Side-chain recognition between a nanobody and a Pontibacter jacalin-like protein

The surface covered by the nanobody lay across several strands of a jacalin-like lectin domain-containing protein from Pontibacter, and extended over neighbouring loops to the start of a helix.

Target sequence: MELLHWKQENLTSRKYTVSDENGVVGALAFKGWASNDADFSSERINLYFQRKGWLQHDVTICFKDEVIGMSKTSGFGKTTTTLVTGEQFTFGGKASDSSRDLFDEAGSSLMHFEQGSFSNSIGRISIARDIPELTKLLLVATGLYFKHLSQ

Starting nanobody: EVQLVESGGGLVQPGGSLRLSCAASGFTFSSYAMSWVRQAPGKGLEWIGVIYKNGDAVYNPSLKSLVTISRDNSKNTLYLQMNSLRAEDTATYYCARPPKTIESLRVKSAVIWGQGTTVTVSS

Co-folded model of the target and the binder:
Amino acid sequence: MELLHWKQENLTSRKYTVSDENGVVGALAFKGWASNDADFSSERINLYFQRKGWLQHDVTICFKDEVIGMSKTSGFGKTTTTLVTGEQFTFGGKASDSSRDLFDEAGSSLMHFEQGSFSNSIGRISIARDIPELTKLLLVATGLYFKHLSQ
Amino acid sequence: EVQLVESGGGLVQPGGSLRLSCAASGFTFSSYAMSWVRQAPGKGLEWIGVIYKNGDAVYNPSLKSLVTISRDNSKNTLYLQMNSLRAEDTATYYCARPPKTIESLRVKSAVIWGQGTTVTVSS
Repeated sequence: MELLHWKQENLTSRKYTVSDENGVVGALAFKGWASNDADFSSERINLYFQRKGWLQHDVTICFKDEVIGMSKTSGFGKTTTTLVTGEQFTFGGKASDSSRDLFDEAGSSLMHFEQGSFSNSIGRISIARDIPELTKLLLVATGLYFKHLSQ
Repeated sequence: EVQLVESGGGLVQPGGSLRLSCAASGFTFSSYAMSWVRQAPGKGLEWIGVIYKNGDAVYNPSLKSLVTISRDNSKNTLYLQMNSLRAEDTATYYCARPPKTIESLRVKSAVIWGQGTTVTVSS
């Protein structure tokens, strides 16, 4: 339905931009050399991803000074994100390819993240149905975040 | 009109326990997740945890063994039980109401904060 493009600016910056036909809609930037902390910025919403602990609540998703979501990654790379709204999403993919899906609570794919044909530094995000704008940006940021960590 | 009023703060000795309450009014309490946040003197805000509508709670891992969040929807009240308190737990404790939907983050009142209640852990 909706198509976005992601681009990794370069490996040393650890920054991703996301764009539609009208231009850049947001960017995800990891901090430091090896930190798993990241900022997602857009005109609509700014989010902060912080890794907490090794065993529980691996990553918190923050808006300003408030936690709005928590992500936990299983041993097989399946990540479940639970928002403070009660909504839950699962990020994962097949071991046999580089694509990843973000699933709703019913197990239907909401977003499909994939590499482009000509470069490992670009790709697409296919959005299966209309999603409210701030939720869409949160999910795009979350999917790119965990896609980066799977590399 | 939406209000959150914390109570139960005060002076407590190290190793002691304390239960904080947050009285909610002006909204349908049972339809929101609720959270606790604290701020030690001279420090930034530290998220304690969130309790969902169904009563399931998720905690900051560094505080998980010290705190329990509960809610009583019939009394419109959120609780924070703290045990084995230490000097570093001295802080102002705030209850907060997170947004009901992510789209609510568009407005300034997306997160509602209480006034806070002060806990001092000291000999």

All structures and binding effects were computed with a model rather than measured. Residues are numbered sequentially along each chain, not by an antibody scheme. Each variant carried mutations in the nanobody and was compared with the reference, the best design up to that point.

Thr101Glu+Val111Ala altered two CDR3 residues of the starting design: the threonine grazed target Thr85, and the valine lay against Glu66. Binding probably deteriorated greatly. No reliable pose emerged to explain this, although a carboxylate near target Glu87 may have been unfavourable.

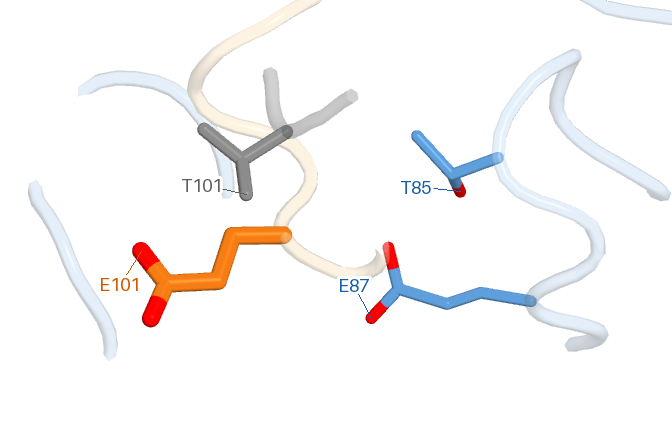
Thr101Glu near target Thr85 and Glu87, with the old side chain gray, the new one orange and target residues blue. Only one of the repeated predictions is pictured each time, with dashes for its possible hydrogen bonds; the discussion ignores those that don't recur across predictions.

Tyr52Arg+Val107Asn replaced a CDR2 tyrosine resting on target Thr82, Val84 and Gly86, and a CDR3 valine without a steady partner. Predicted binding came out much stronger, and this variant became the reference. Arg52 formed a salt bridge with target Glu105 and hydrogen bonds to Gln88 and the Gly86 backbone. As Asn107 made no lasting contact, this polar network was the likelier cause.

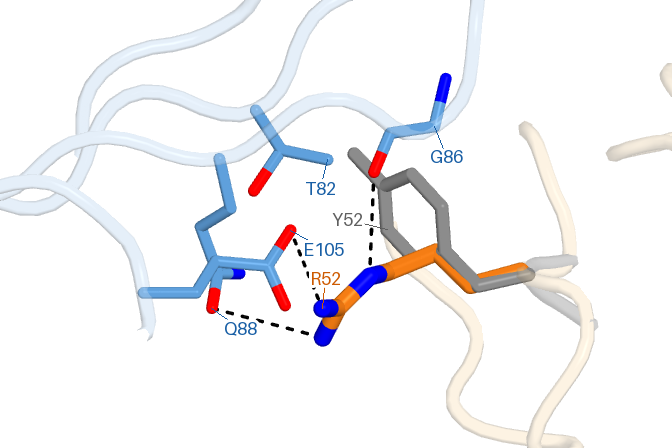
Tyr52Arg near target Thr82, Gly86, Gln88 and Glu105, with the old binder laid onto the new pose.

In Val58Phe+Thr101Ser, the CDR2 valine had touched target Met70 and Thr82, while the threonine had skimmed Thr85 and Glu87. The change was probably neutral and was not retained. Phe58 kept only Thr82 and Ser101 remained peripheral, suggesting that the larger ring found nothing extra to cover.

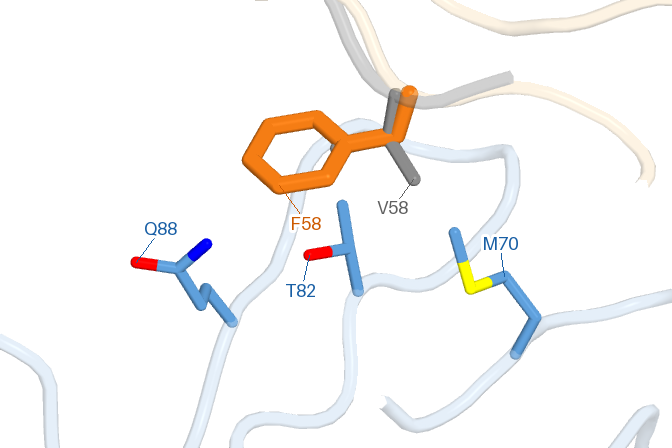
Val58Phe beside target Met70, Thr82 and Gln88.

Leu105Phe+Arg106Leu changed a CDR3 leucine lying on target Ile68 and an arginine that touched Leu134 close to target Arg44. The predicted consequence for complex formation was a gain, and both mutations were carried forward. Phe105 reached target Phe63, Ile68 and Val84, while Leu106 met Phe63 and Leu134. Fuller hydrophobic packing and relief of repulsion between the arginines could both have contributed.

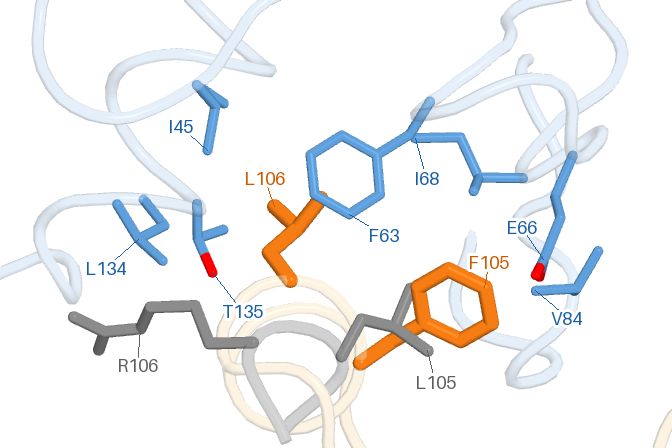
Leu105Phe+Arg106Leu among target Ile45, Phe63, Ile68, Val84 and Leu134.

Ser35Thr+Arg52Gly involved a CDR1 serine that brushed target Val84 and the arginine paired with target Glu105. Computed binding went down sharply. Thr35 was as marginal as the serine, but Gly52 held no stable contact, pointing to loss of the arginine's network as the cause.

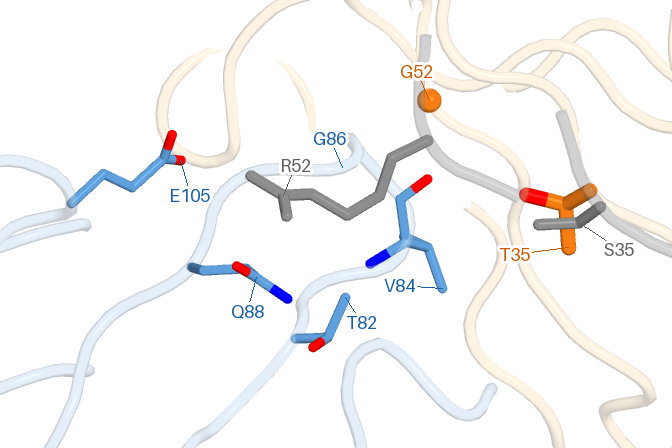
Ser35Thr+Arg52Gly with target Val84, Gly86, Gln88 and Glu105.

Val50Trp+Pro99Thr exchanged a CDR2 valine that touched only target Val84 and a CDR3 proline at the fringe of Thr85. With these mutations, affinity was expected to rise, and the variant became the reference. Trp50 spread over target Val67, Ile68, Gly69, Thr82, Leu83 and Val84 and hydrogen-bonded to the Leu83 backbone, while Thr99 stayed at the fringe. Glycine leaves room on a strand for a broad ring, and this packing apparently outweighed the loss of Arg52's hydrogen bond to target Gln88.

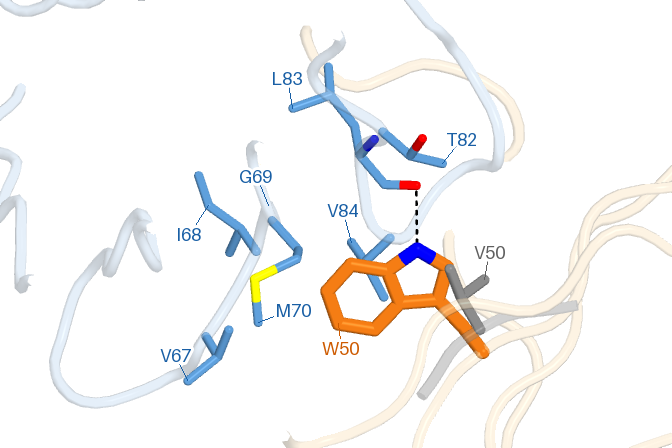
Val50Trp against target Val67, Ile68, Gly69, Thr82, Leu83 and Val84.

Arg52Glu+Asn107Asp reversed the charge facing target Glu105 and replaced an asparagine that by now rested on Leu134. Binding probably deteriorated severely. Glu52 retained only target Thr82, and Asp107 had no steady partner. Exchanging a salt bridge for like charges was a plausible cause, though the aspartate may have added to it.

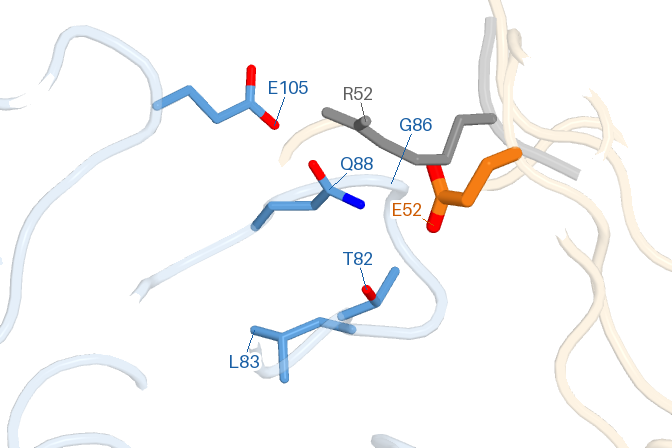
Arg52Glu near target Thr82, Gly86, Gln88 and Glu105.

Trp50Val+Thr99Gly removed the indole spanning two target strands and a threonine in light contact with Thr85. Modelled binding came out far weaker than for the reference. Val50 touched target Val84 alone. Binder Ser35 gained a hydrogen bond to that residue's backbone, but such adjustments seemingly could not replace the ring, and glycine may also have loosened CDR3.

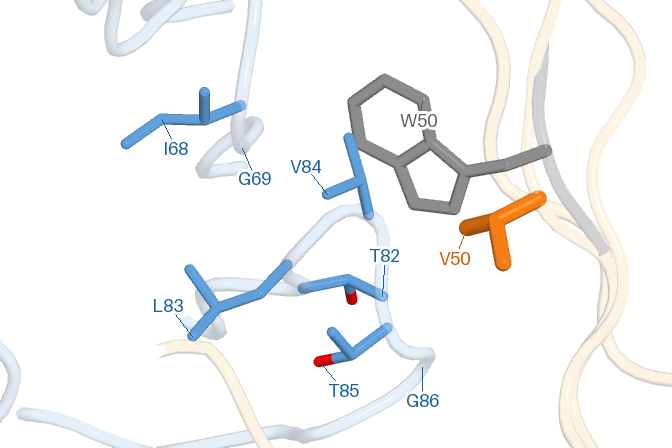
Trp50Val beside target Ile68, Gly69, Thr82, Leu83 and Val84.

Ala33Gln+Trp50Phe changed a CDR1 alanine seated on target Thr85 together with the same tryptophan. This was probably a much worse binder. Phe50 preserved part of the packing but lacked target Ile68, Thr82 and the hydrogen bond to Leu83. Gln33 added hydrogen bonds to the target backbone at Leu83, Val84 and Gly86, which perhaps failed to repay the cost of burying a larger, polar side chain.

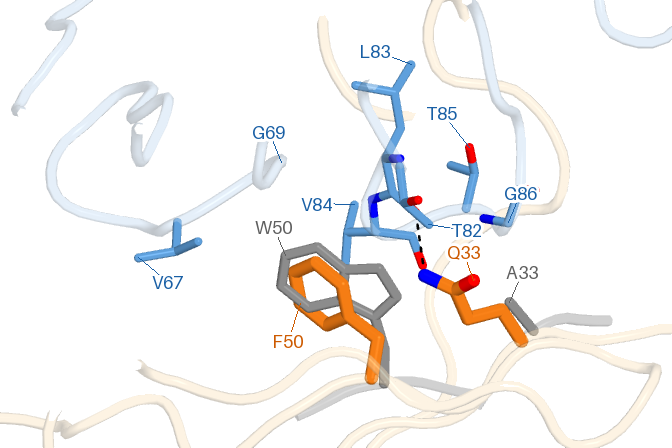
Ala33Gln+Trp50Phe with target Val67, Gly69, Leu83, Val84, Thr85 and Gly86.

In Phe105Tyr+Leu106Met, the phenylalanine had contacted target Phe63, Ile68 and Val84, and the leucine Ile45, Phe63 and Leu134. The pair made no appreciable difference to predicted complex formation, so the reference stood. Tyr105 left target Phe63 and hydrogen-bonded to Glu66, while Met106 added Ile68 and Leu138. The patch seemed to accept either pairing of an aromatic ring with a flexible hydrophobic chain.

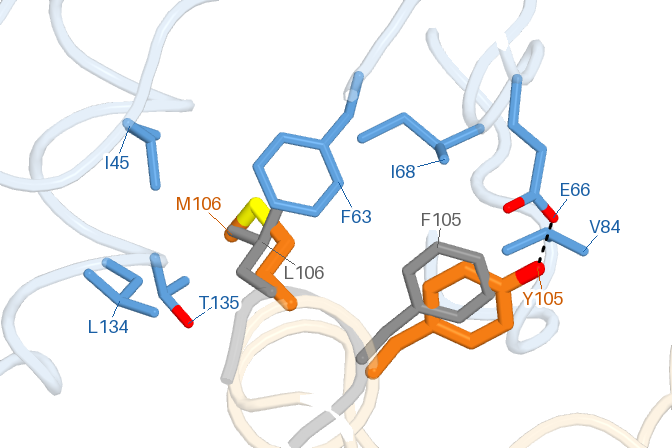
Phe105Tyr+Leu106Met among target Ile45, Phe63, Glu66, Ile68 and Leu134.

Trp50Glu+Lys108Gln replaced the indole lying across the target strands and a CDR3 lysine touching the like-charged target Lys64. Computed binding dropped steeply. The complex could not be placed with confidence, but a charge on the largely nonpolar strand surface presumably cost more than any relief of lysine repulsion returned.

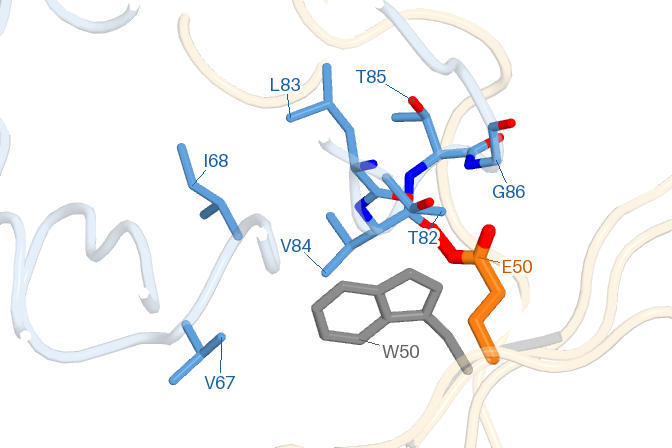
Trp50Glu near target Val67, Ile68, Thr82, Leu83 and Val84.

Thr99Pro+Asn107Gly altered residues that respectively grazed target Thr85 and leaned on Leu134. Affinity was expected to hold about steady, and the reference was kept. Pro99 and Gly107 touched those same partners only lightly, implying that neither replaced side chain was essential. This also favoured Trp50 as the source of the earlier Val50Trp+Pro99Thr gain.

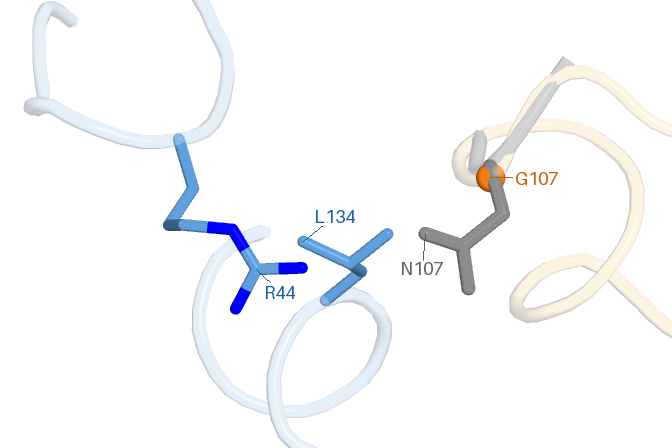
Asn107Gly beside target Arg44 and Leu134.

Ala33Lys+Thr99Gln lengthened two side chains at target Thr85, where the alanine had sat closely and the threonine loosely. For this variant, binding probably deteriorated greatly. No dependable pose was obtained, so crowding by the lysine remained a conjecture, albeit one consistent with the Gln33 variant.

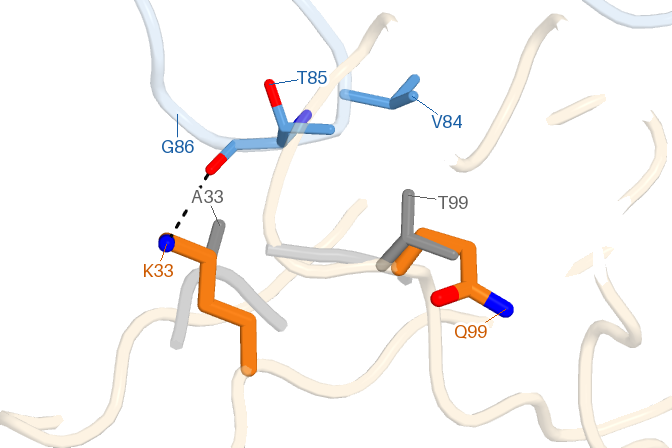
Ala33Lys+Thr99Gln near target Val84, Thr85 and Gly86.

Trp50Asn+Thr101Lys exchanged the strand-spanning tryptophan and a threonine at the edge of target Thr85 and Glu87. Predicted binding came out weaker than for the reference. Asn50 contacted only target Val84, hydrogen-bonding to its backbone, and Lys101 remained marginal. A backbone hydrogen bond without broad packing appeared insufficient.

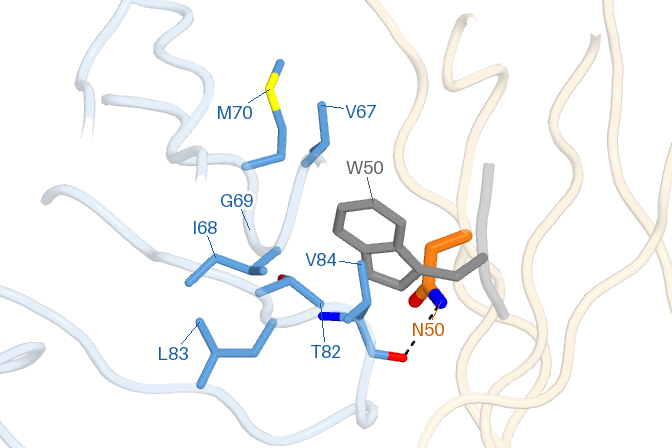
Trp50Asn with target Val67, Ile68, Gly69, Thr82, Leu83 and Val84.

In Pro98Gln+Leu106Tyr, the CDR3 proline had rested on target Val84 and the leucine on Ile45, Phe63 and Leu134. The result was probably a worse binder. Gln98 kept its partner, but Tyr106 lost target Ile45, and binder Trp50 lost Ile68 and Thr82. Either the bulky ring or the removal of proline's rigidity may have shifted the fit.

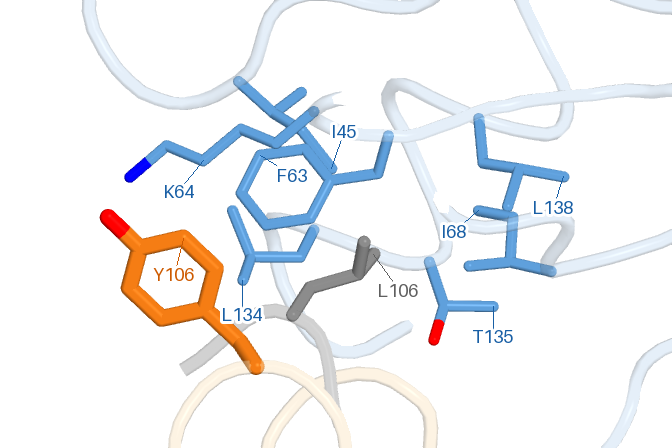
Leu106Tyr among target Ile45, Phe63, Ile68 and Leu134.

Leu106Val+Asn107Asp shortened the leucine in that same hydrophobic patch and put a charge in place of the asparagine on target Leu134. The predicted consequence was a large loss. Val106 kept all three of the leucine's partners, whereas Asp107 disengaged and binder Ile102 lost target Glu87 and Leu138. These contacts did not fully explain the size of the effect, although both variants containing Asp107 fared badly.

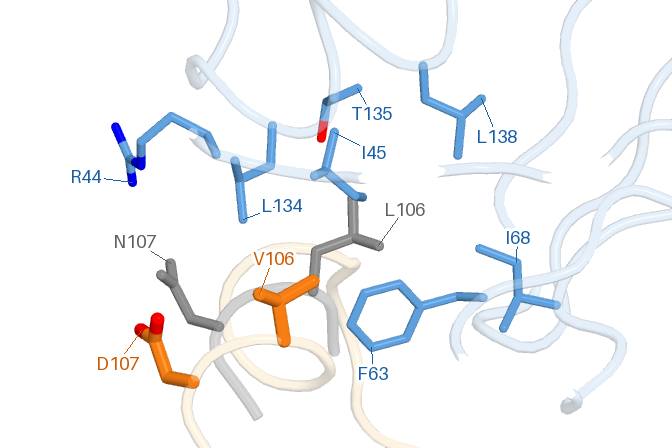
Leu106Val+Asn107Asp near target Arg44, Ile45, Phe63 and Leu134.

The highest-ranked design was thus Val50Trp+Tyr52Arg+Pro99Thr+Leu105Phe+Arg106Leu+Val107Asn. Its interface was modelled with confidence, and it was predicted to bind far better than the starting nanobody.

Its sequence: EVQLVESGGGLVQPGGSLRLSCAASGFTFSSYAMSWVRQAPGKGLEWIGWIRKNGDAVYNPSLKSLVTISRDNSKNTLYLQMNSLRAEDTATYYCARPTKTIESFLNKSAVIWGQGTTVTVSS

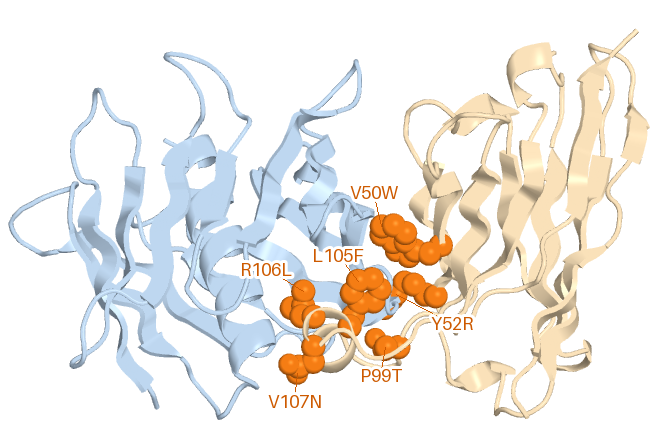
The whole final complex, with the target pale blue, the binder pale orange and side chains differing from the start as orange spheres.

Taken together, the predictions favoured a binder with three features. Tryptophan at position 50 covered the target strands and bonded to their backbone. Arginine at 52 paired with target Glu105 and the Gly86 backbone. Phenylalanine and leucine at 105 and 106, or equally tyrosine and methionine, filled the hydrophobic patch around target Phe63. Binder Ile102 and Glu103 also engaged the target helix, through packing and hydrogen bonds, but were never varied.

Binder positions 58, 99, 101 and 107 tolerated some substitutions. Because mutations came in pairs, individual penalties remained inferences, but the predictions argued against smaller residues at 50, glycine or an acid at 52, long side chains at 33, arginine, tyrosine or valine at 106, and acidic residues at 101 or 107.